The target is a glutaredoxin family protein from Nitrospirota, or possibly one domain of it: MVLRRKRVVRVTFYLKEGCWICDATQEMINGLMVKYDLKVTKVHIDSSDELYEMYRFDIPVLEFRDGSTLHGHIRKKDLLKKFEENKE

The starting design is an 88-residue minibinder: SNAAVMARLMMMRKVMKKLLKMMEANPKFPQKLKDQARELIRMLRDALKKGSVSKRKRDDLEMNFKQLTVMIKDAKEKIEKEEAEEAQ

In silico complex, binder last:
Amino acid sequence: MVLRRKRVVRVTFYLKEGCWICDATQEMINGLMVKYDLKVTKVHIDSSDELYEMYRFDIPVLEFRDGSTLHGHIRKKDLLKKFEENKE
Amino acid sequence: SNAAVMARLMMMRKVMKKLLKMMEANPKFPQKLKDQARELIRMLRDALKKGSVSKRKRDDLEMNFKQLTVMIKDAKEKIEKEEAEEAQ
């Protein structure tokens, strides 16, 4: 068996239950795992009032290692660009 | 005020019913968007029947309405682009 090394991308994904566009974003991320080794940390904003107030109007929020973010209705084109900019 | 909140919910429901009717007329729209529109319309109806809504439930309804509207607009633009290319 030959192990293929994928380029690693670290992402923090802020979301909440019942967020339909968050679900769509998750589906898009899952489809890209064939090309990238994605290290996704999920932060459920319902877990605290502070997180809820901070992110409730912006979710889904994807935060990358370089500190940049994508939020809301995230397009595949923009996501791929961020992945390329943050691959290790 | 509660009256302003109920007026907003009524407006969101009216808009979403119009968008659902548009999507039902065109089979190129993803079924998932149609299903989500139906669910949001139902949730808005239930809140209106109760005559009140908690702050977090109101935020959820507003978030889902705004997110779904954006997703429908994006789908419509994609369909229109594909139809224009097919007409060539």

The site centres on target Trp20 and Ile21, which binder helices 2 and 3 together cover. Helix 3 extends from a charged patch, including target Asp46, Asp49 and Arg56, to target His73 and Arg75. Both chains have an Arg56, and target residues are labelled as such throughout. All structures and outcomes come from a prediction model, and none is measured.

Each variant applies swaps to the template, the best design so far.

## Variant 1

Lys55→Arg + Asn64→Gln improves predicted affinity. Lys55 has no stable partner, whereas Arg55 forms a salt bridge with target Glu53, despite lying near target Arg56. Gln64 keeps the packing against target Trp20 and adds a hydrogen bond to the backbone of target Gly18. Extra reach may help at either position, and both swaps enter the template.

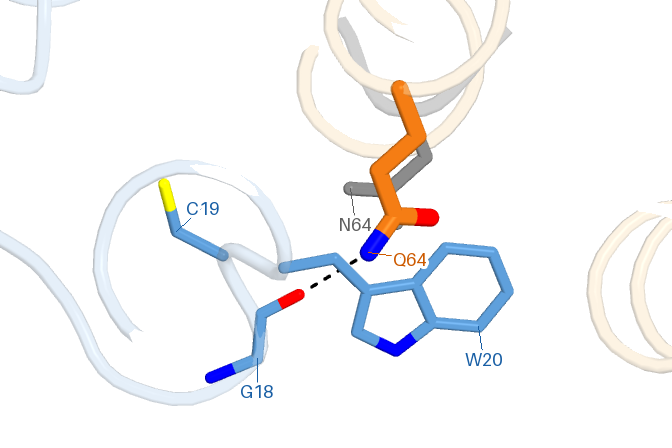
Asn64→Gln, with the old side chain gray, the new one orange, and target Gly18, Cys19 and Trp20 blue. Here and below, any dashes link polar atoms that lie close in one sampled model; the text goes by what most predictions agree on, which may be fewer bonds.

## Variant 2

Gln36→Asn + Arg45→Lys is a probable wash in the model. Both swaps in helix 2 are conservative: the shorter amide still reaches target Trp20, and position 45 makes no lasting contact either way. The template is unchanged.

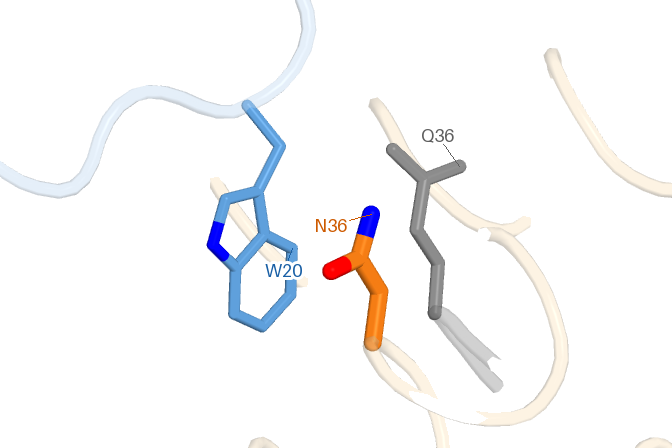
Gln36→Asn beside target Trp20.

## Variant 3

The predicted grip of the Arg55→Met + Arg56→Met variant loosens, and the model cannot place it reliably. Template Arg55 pairs with target Glu53, while binder Arg56 pairs with target Asp46 and Asp49 and rests against target Tyr52. Uncharged methionine cannot replace these salt bridges, which likely explains the loss.

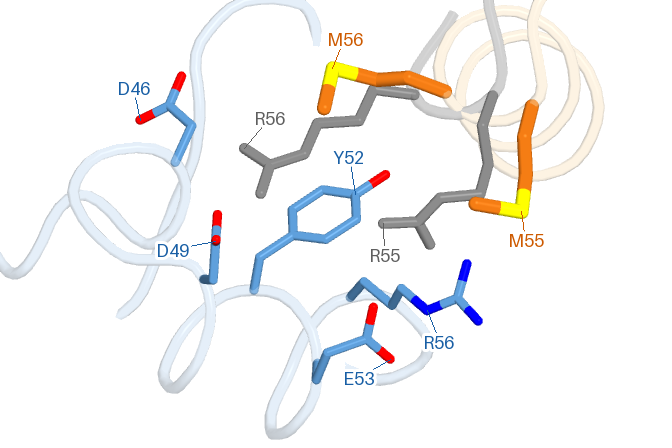
Arg55→Met + Arg56→Met with target Asp46, Asp49, Tyr52, Glu53 and Arg56.

## Variant 4

Applied to the template, Glu39→Met + Arg55→Lys is predicted to be detrimental. Glu39 had packed against target Trp20, and the new pose is uncertain. Lysine preserves the charge at 55 but did not engage target Glu53 in the starting design, so charge alone may be insufficient.

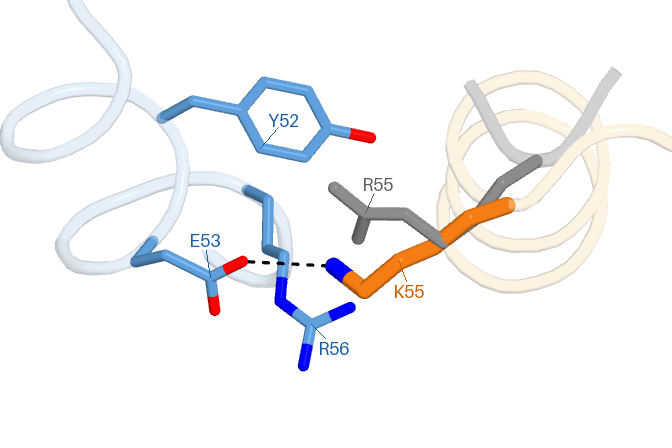
Arg55→Lys near target Tyr52, Glu53 and Arg56.

## Variant 5

The Lys32→Ser + Arg56→Lys + Met63→Ile change greatly hurts predicted binding, leaving no dependable pose. Serine cannot keep the salt bridge to target Glu27, and lysine may span target Asp46 and Asp49 less well than arginine. Branched isoleucine may also fit poorly where methionine lay against target Cys19 and Ile59.

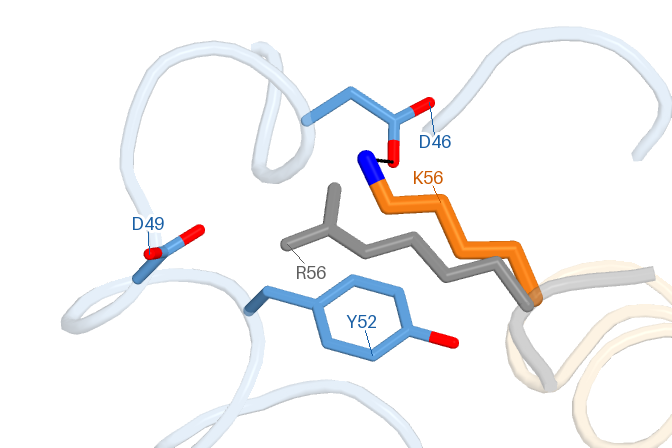
Binder Arg56→Lys with target Asp46, Asp49 and Tyr52.

## Variant 6

With Leu40→Tyr + Arg55→Pro + Leu68→Asp in place, computed binding falls sharply and the pose is unresolved. Both leucines had packed against target Trp20, where added bulk or a buried charge could be costly. Proline forfeits the bridge to target Glu53 and may distort helix 3.

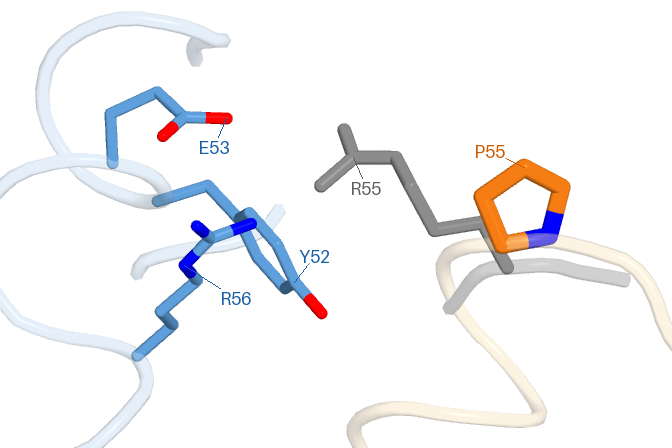
Arg55→Pro near target Tyr52, Glu53 and Arg56.

## Variant 7

Asp59→Asn + Met71→Ala greatly worsens predicted affinity, and no trustworthy pose emerges. Asp59 had hydrogen-bonded to target Tyr52 and formed a salt bridge with target Arg56, which neutral asparagine cannot sustain. Alanine is probably too short to replace methionine against target Ile21 and His73.

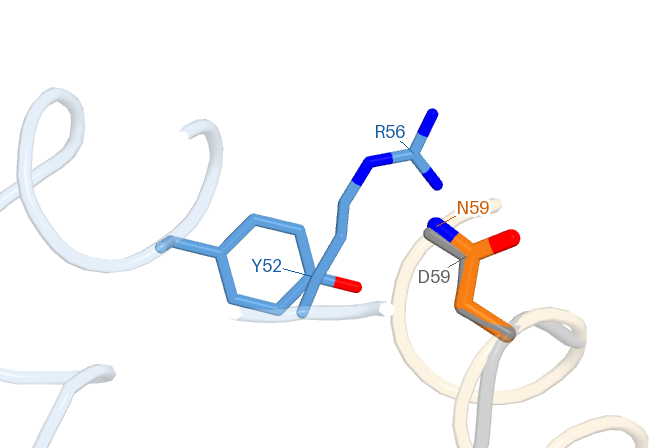
Asp59→Asn, overlaid on the template's pose, with target Tyr52 and Arg56.

## Variant 8

Arg55→His + Met71→Ala is a probable major impairment in the model, with the binder's placement uncertain. Histidine, shorter and mostly neutral, is an unlikely partner for target Glu53. Ala71 again accompanies a large loss, suggesting that packing there matters, although the swap is not isolated.

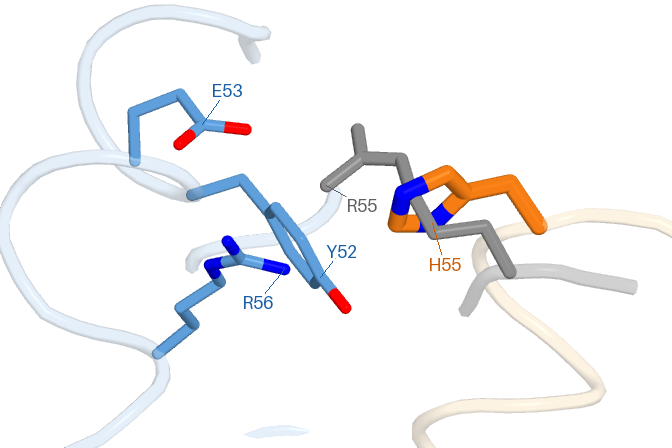
Arg55→His near target Tyr52, Glu53 and Arg56.

## Variant 9

The modelled grip of the Arg55→Asp + Arg56→Ala + Gln67→Arg variant loosens drastically, and its pose is unreliable. The target's acidic residues lose both arginine partners and may repel Asp55. Arginine at 67 may also crowd the spot where glutamine met target Ile21 and the target backbone.

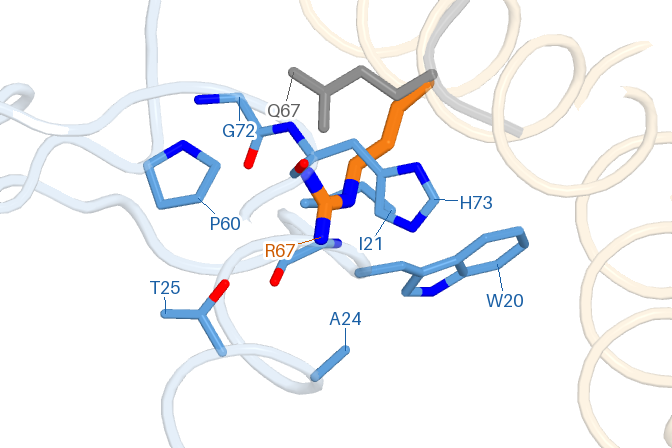
Gln67→Arg, overlaid on the template's pose, with target Trp20, Ile21, Ala24, Thr25, Pro60, Gly72 and His73.

## Variant 10

Applied to the template, Gln36→Ser + Gln64→Trp + Met71→Ile is predicted to weaken binding. Ser36 and Trp64 still touch target Trp20, but Leu40 and Met43 no longer do, and the hydrogen bond to target Gly18 disappears. Ile71 keeps target His73 but loses target Ile21. The large new ring apparently does not compensate.

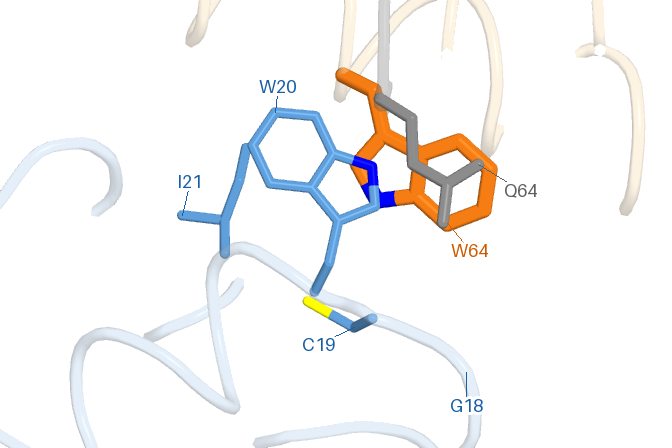
Gln64→Trp with target Gly18, Cys19, Trp20 and Ile21.

## Variant 11

The Glu39→Gln + Met71→Phe + Asp74→Tyr change hurts predicted binding, and the new contacts cannot be assigned. Tyrosine lacks the charge that paired Asp74 with target Arg75. Rigid phenylalanine may also adapt less well than methionine to target Ile21 and His73.

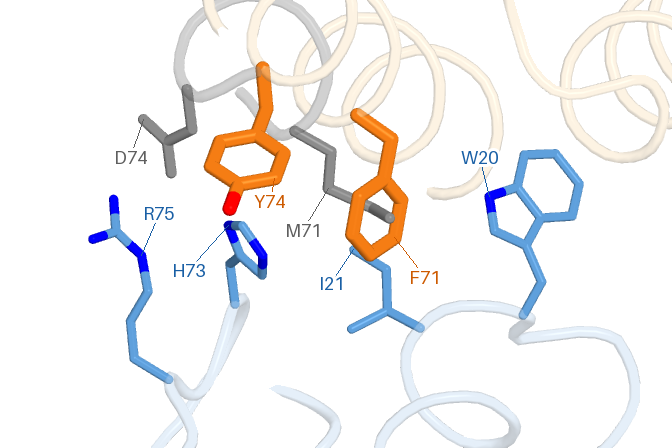
Met71→Phe + Asp74→Tyr with target Trp20, Ile21, His73 and Arg75.

## Variant 12

With Asp60→Met + Val70→Ile in place, computed binding rises substantially. Val70 only grazed target His73, whereas the larger isoleucine packs against it, a plausible source of the gain. Met60 gives up a salt bridge to target Lys16 for marginal contact, so that bridge appears dispensable. Both swaps enter the template, their separate contributions unknown.

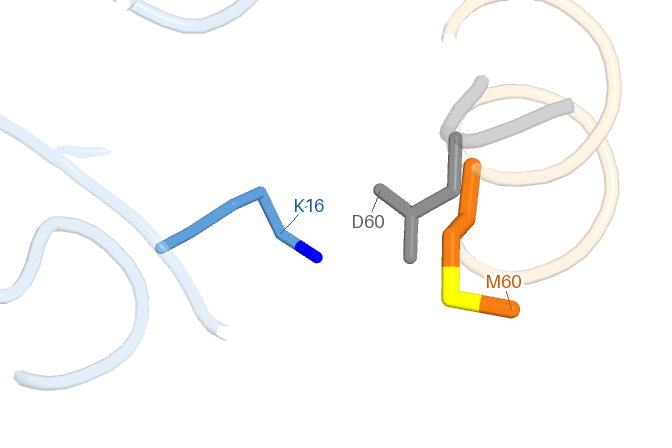
Asp60→Met beside target Lys16.

## Variant 13

Met63→Trp + Gln67→Met greatly worsens predicted affinity. Trp63 leaves target Cys19 and spreads over target Phe57, Asp58 and Ile59, hydrogen-bonding to the backbone of the last. Met67 touches target Ile21, Gly72 and His73 but loses glutamine's hydrogen bonds to the backbone of target Trp20 and Ile21. Those bonds may be worth more than the added packing.

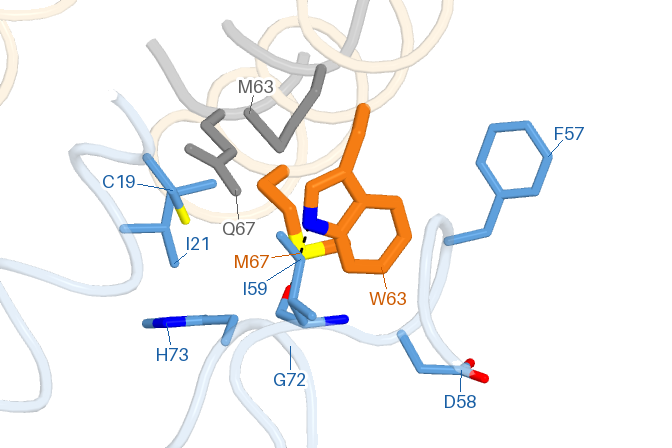
Met63→Trp + Gln67→Met with target Cys19, Ile21, Phe57, Asp58, Ile59, Gly72 and His73.

## Variant 14

Gln36→Asn + Thr69→Lys is computed to be a probable wash. Asparagine again preserves the packing against target Trp20, and position 69 on helix 3 has no consistent partner before or after. The template stands.

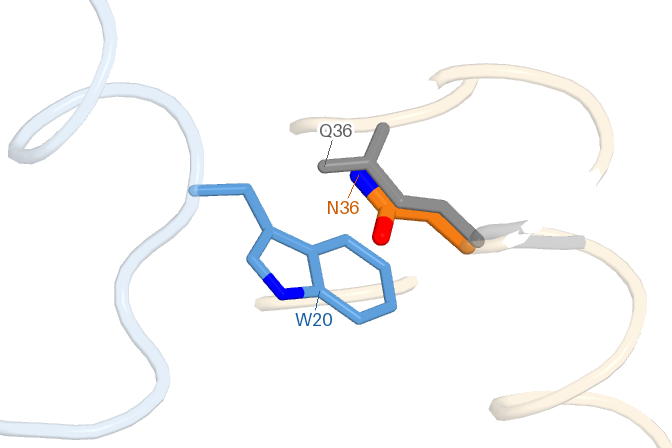
Gln36→Asn next to target Trp20.

## Variant 15

The predicted grip of the Arg56→Met + Leu68→Pro variant loosens severely, with no credible pose. Methionine cannot form salt bridges with target Asp46 and Asp49. Proline removes a leucine from against target Trp20 and probably disrupts helix 3 within the interface.

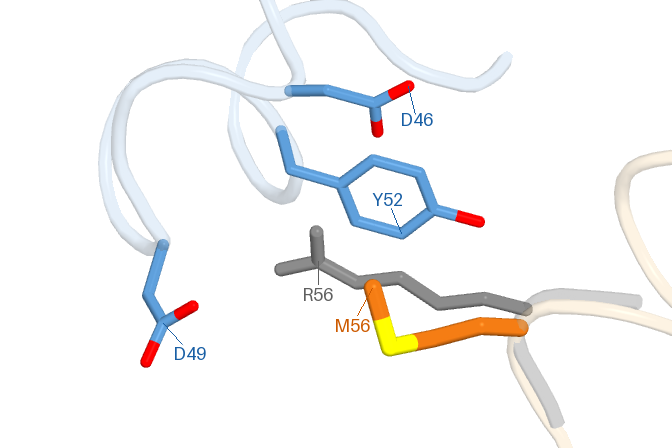
Binder Arg56→Met, overlaid on the template's pose, with target Asp46, Asp49 and Tyr52.

## Variant 16

Applied to the template, Gln36→Pro + Gln64→His is predicted to be highly detrimental. Both positions still meet target Trp20, now joined by Glu39 and Met43, but the hydrogen bond to target Gly18 is gone. Lys32 loses target Glu27, and target Trp20 loses its bond to Gln67 and its packing with Leu68. Such scattered changes suggest shifted helices, perhaps through proline bending helix 2.

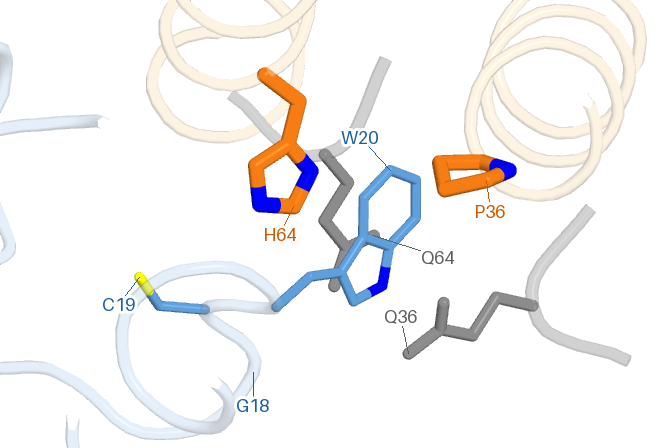
Gln36→Pro + Gln64→His with target Gly18, Cys19 and Trp20.

## Variant 17

The Glu39→Gln + Met60→Lys + Thr69→Lys change helps predicted binding. Gln39 gains a faint contact with target Trp20, position 60 brushes target Gly18 instead of target Lys16, and Lys69 remains unengaged. These contacts do not explain the gain. All three swaps enter the template.

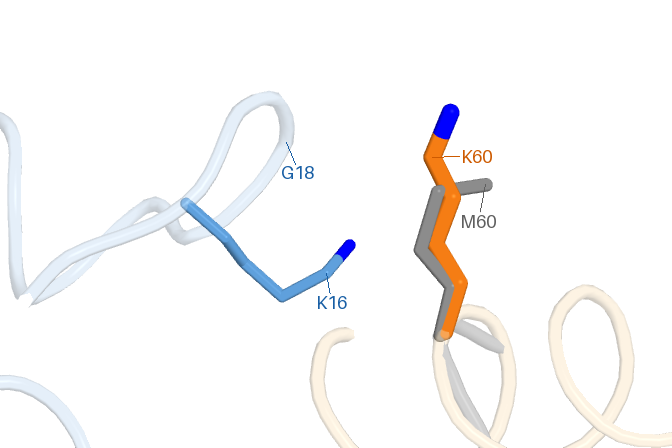
Met60→Lys near target Lys16 and Gly18.

## Variant 18

With Gln36→Asn + Lys60→Met in place, computed binding falls. Asn36 still meets target Trp20, Met60 skims target Lys16 as well as target Gly18, and Met71 loses contact with target Trp20. Because Asn36 appeared in two neutral variants, losing Lys60 is the likelier cause, though the mechanism is unclear. The template is retained.

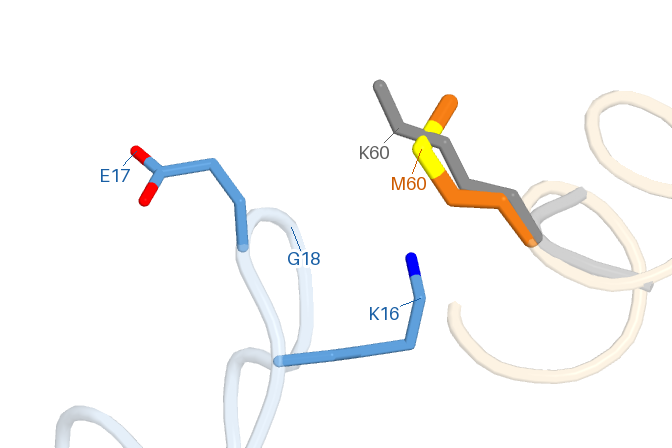
Lys60→Met near target Lys16, Glu17 and Gly18.

## Resulting design

Variant 17 is the best overall, with predicted binding far better than the starting design's: SNAAVMARLMMMRKVMKKLLKMMEANPKFPQKLKDQARQLIRMLRDALKKGSVSRRKRDKLEMQFKQLKIMIKDAKEKIEKEEAEEAQ

It carries Glu39→Gln + Lys55→Arg + Asp60→Lys + Asn64→Gln + Thr69→Lys + Val70→Ile, and its interface is confidently modelled.

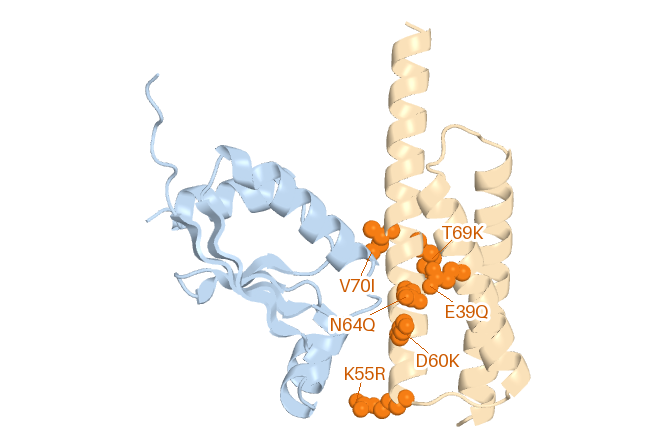
The whole final complex, with the target pale blue, the binder pale orange, and side chains that differ from the start as orange spheres.

## What the target wants

The predictions favor a helix that matches the target's charged patch, with arginines at 55 and 56 facing target Glu53, Asp46 and Asp49, and aspartate at 59 facing target Tyr52 and Arg56. Lys32 adds a salt bridge to target Glu27, and Asp74 a hydrogen bond to target His73.

At the centre, they favor glutamines at 64 and 67 that hydrogen-bond to the target backbone. Around these, nonpolar Met63, Leu68, Ile70 and Met71 cover target Cys19, Trp20, Ile21, Ile59 and His73. Position 36 appears to accept either amide, and position 60 seems to prefer lysine to methionine.

Because the swaps came in groups, these individual preferences are inferences. Taken together, the predictions argue against neutralizing the arginines, placing proline in the interface helices, shortening Met71, or trading the glutamines' hydrogen bonds for hydrophobic bulk.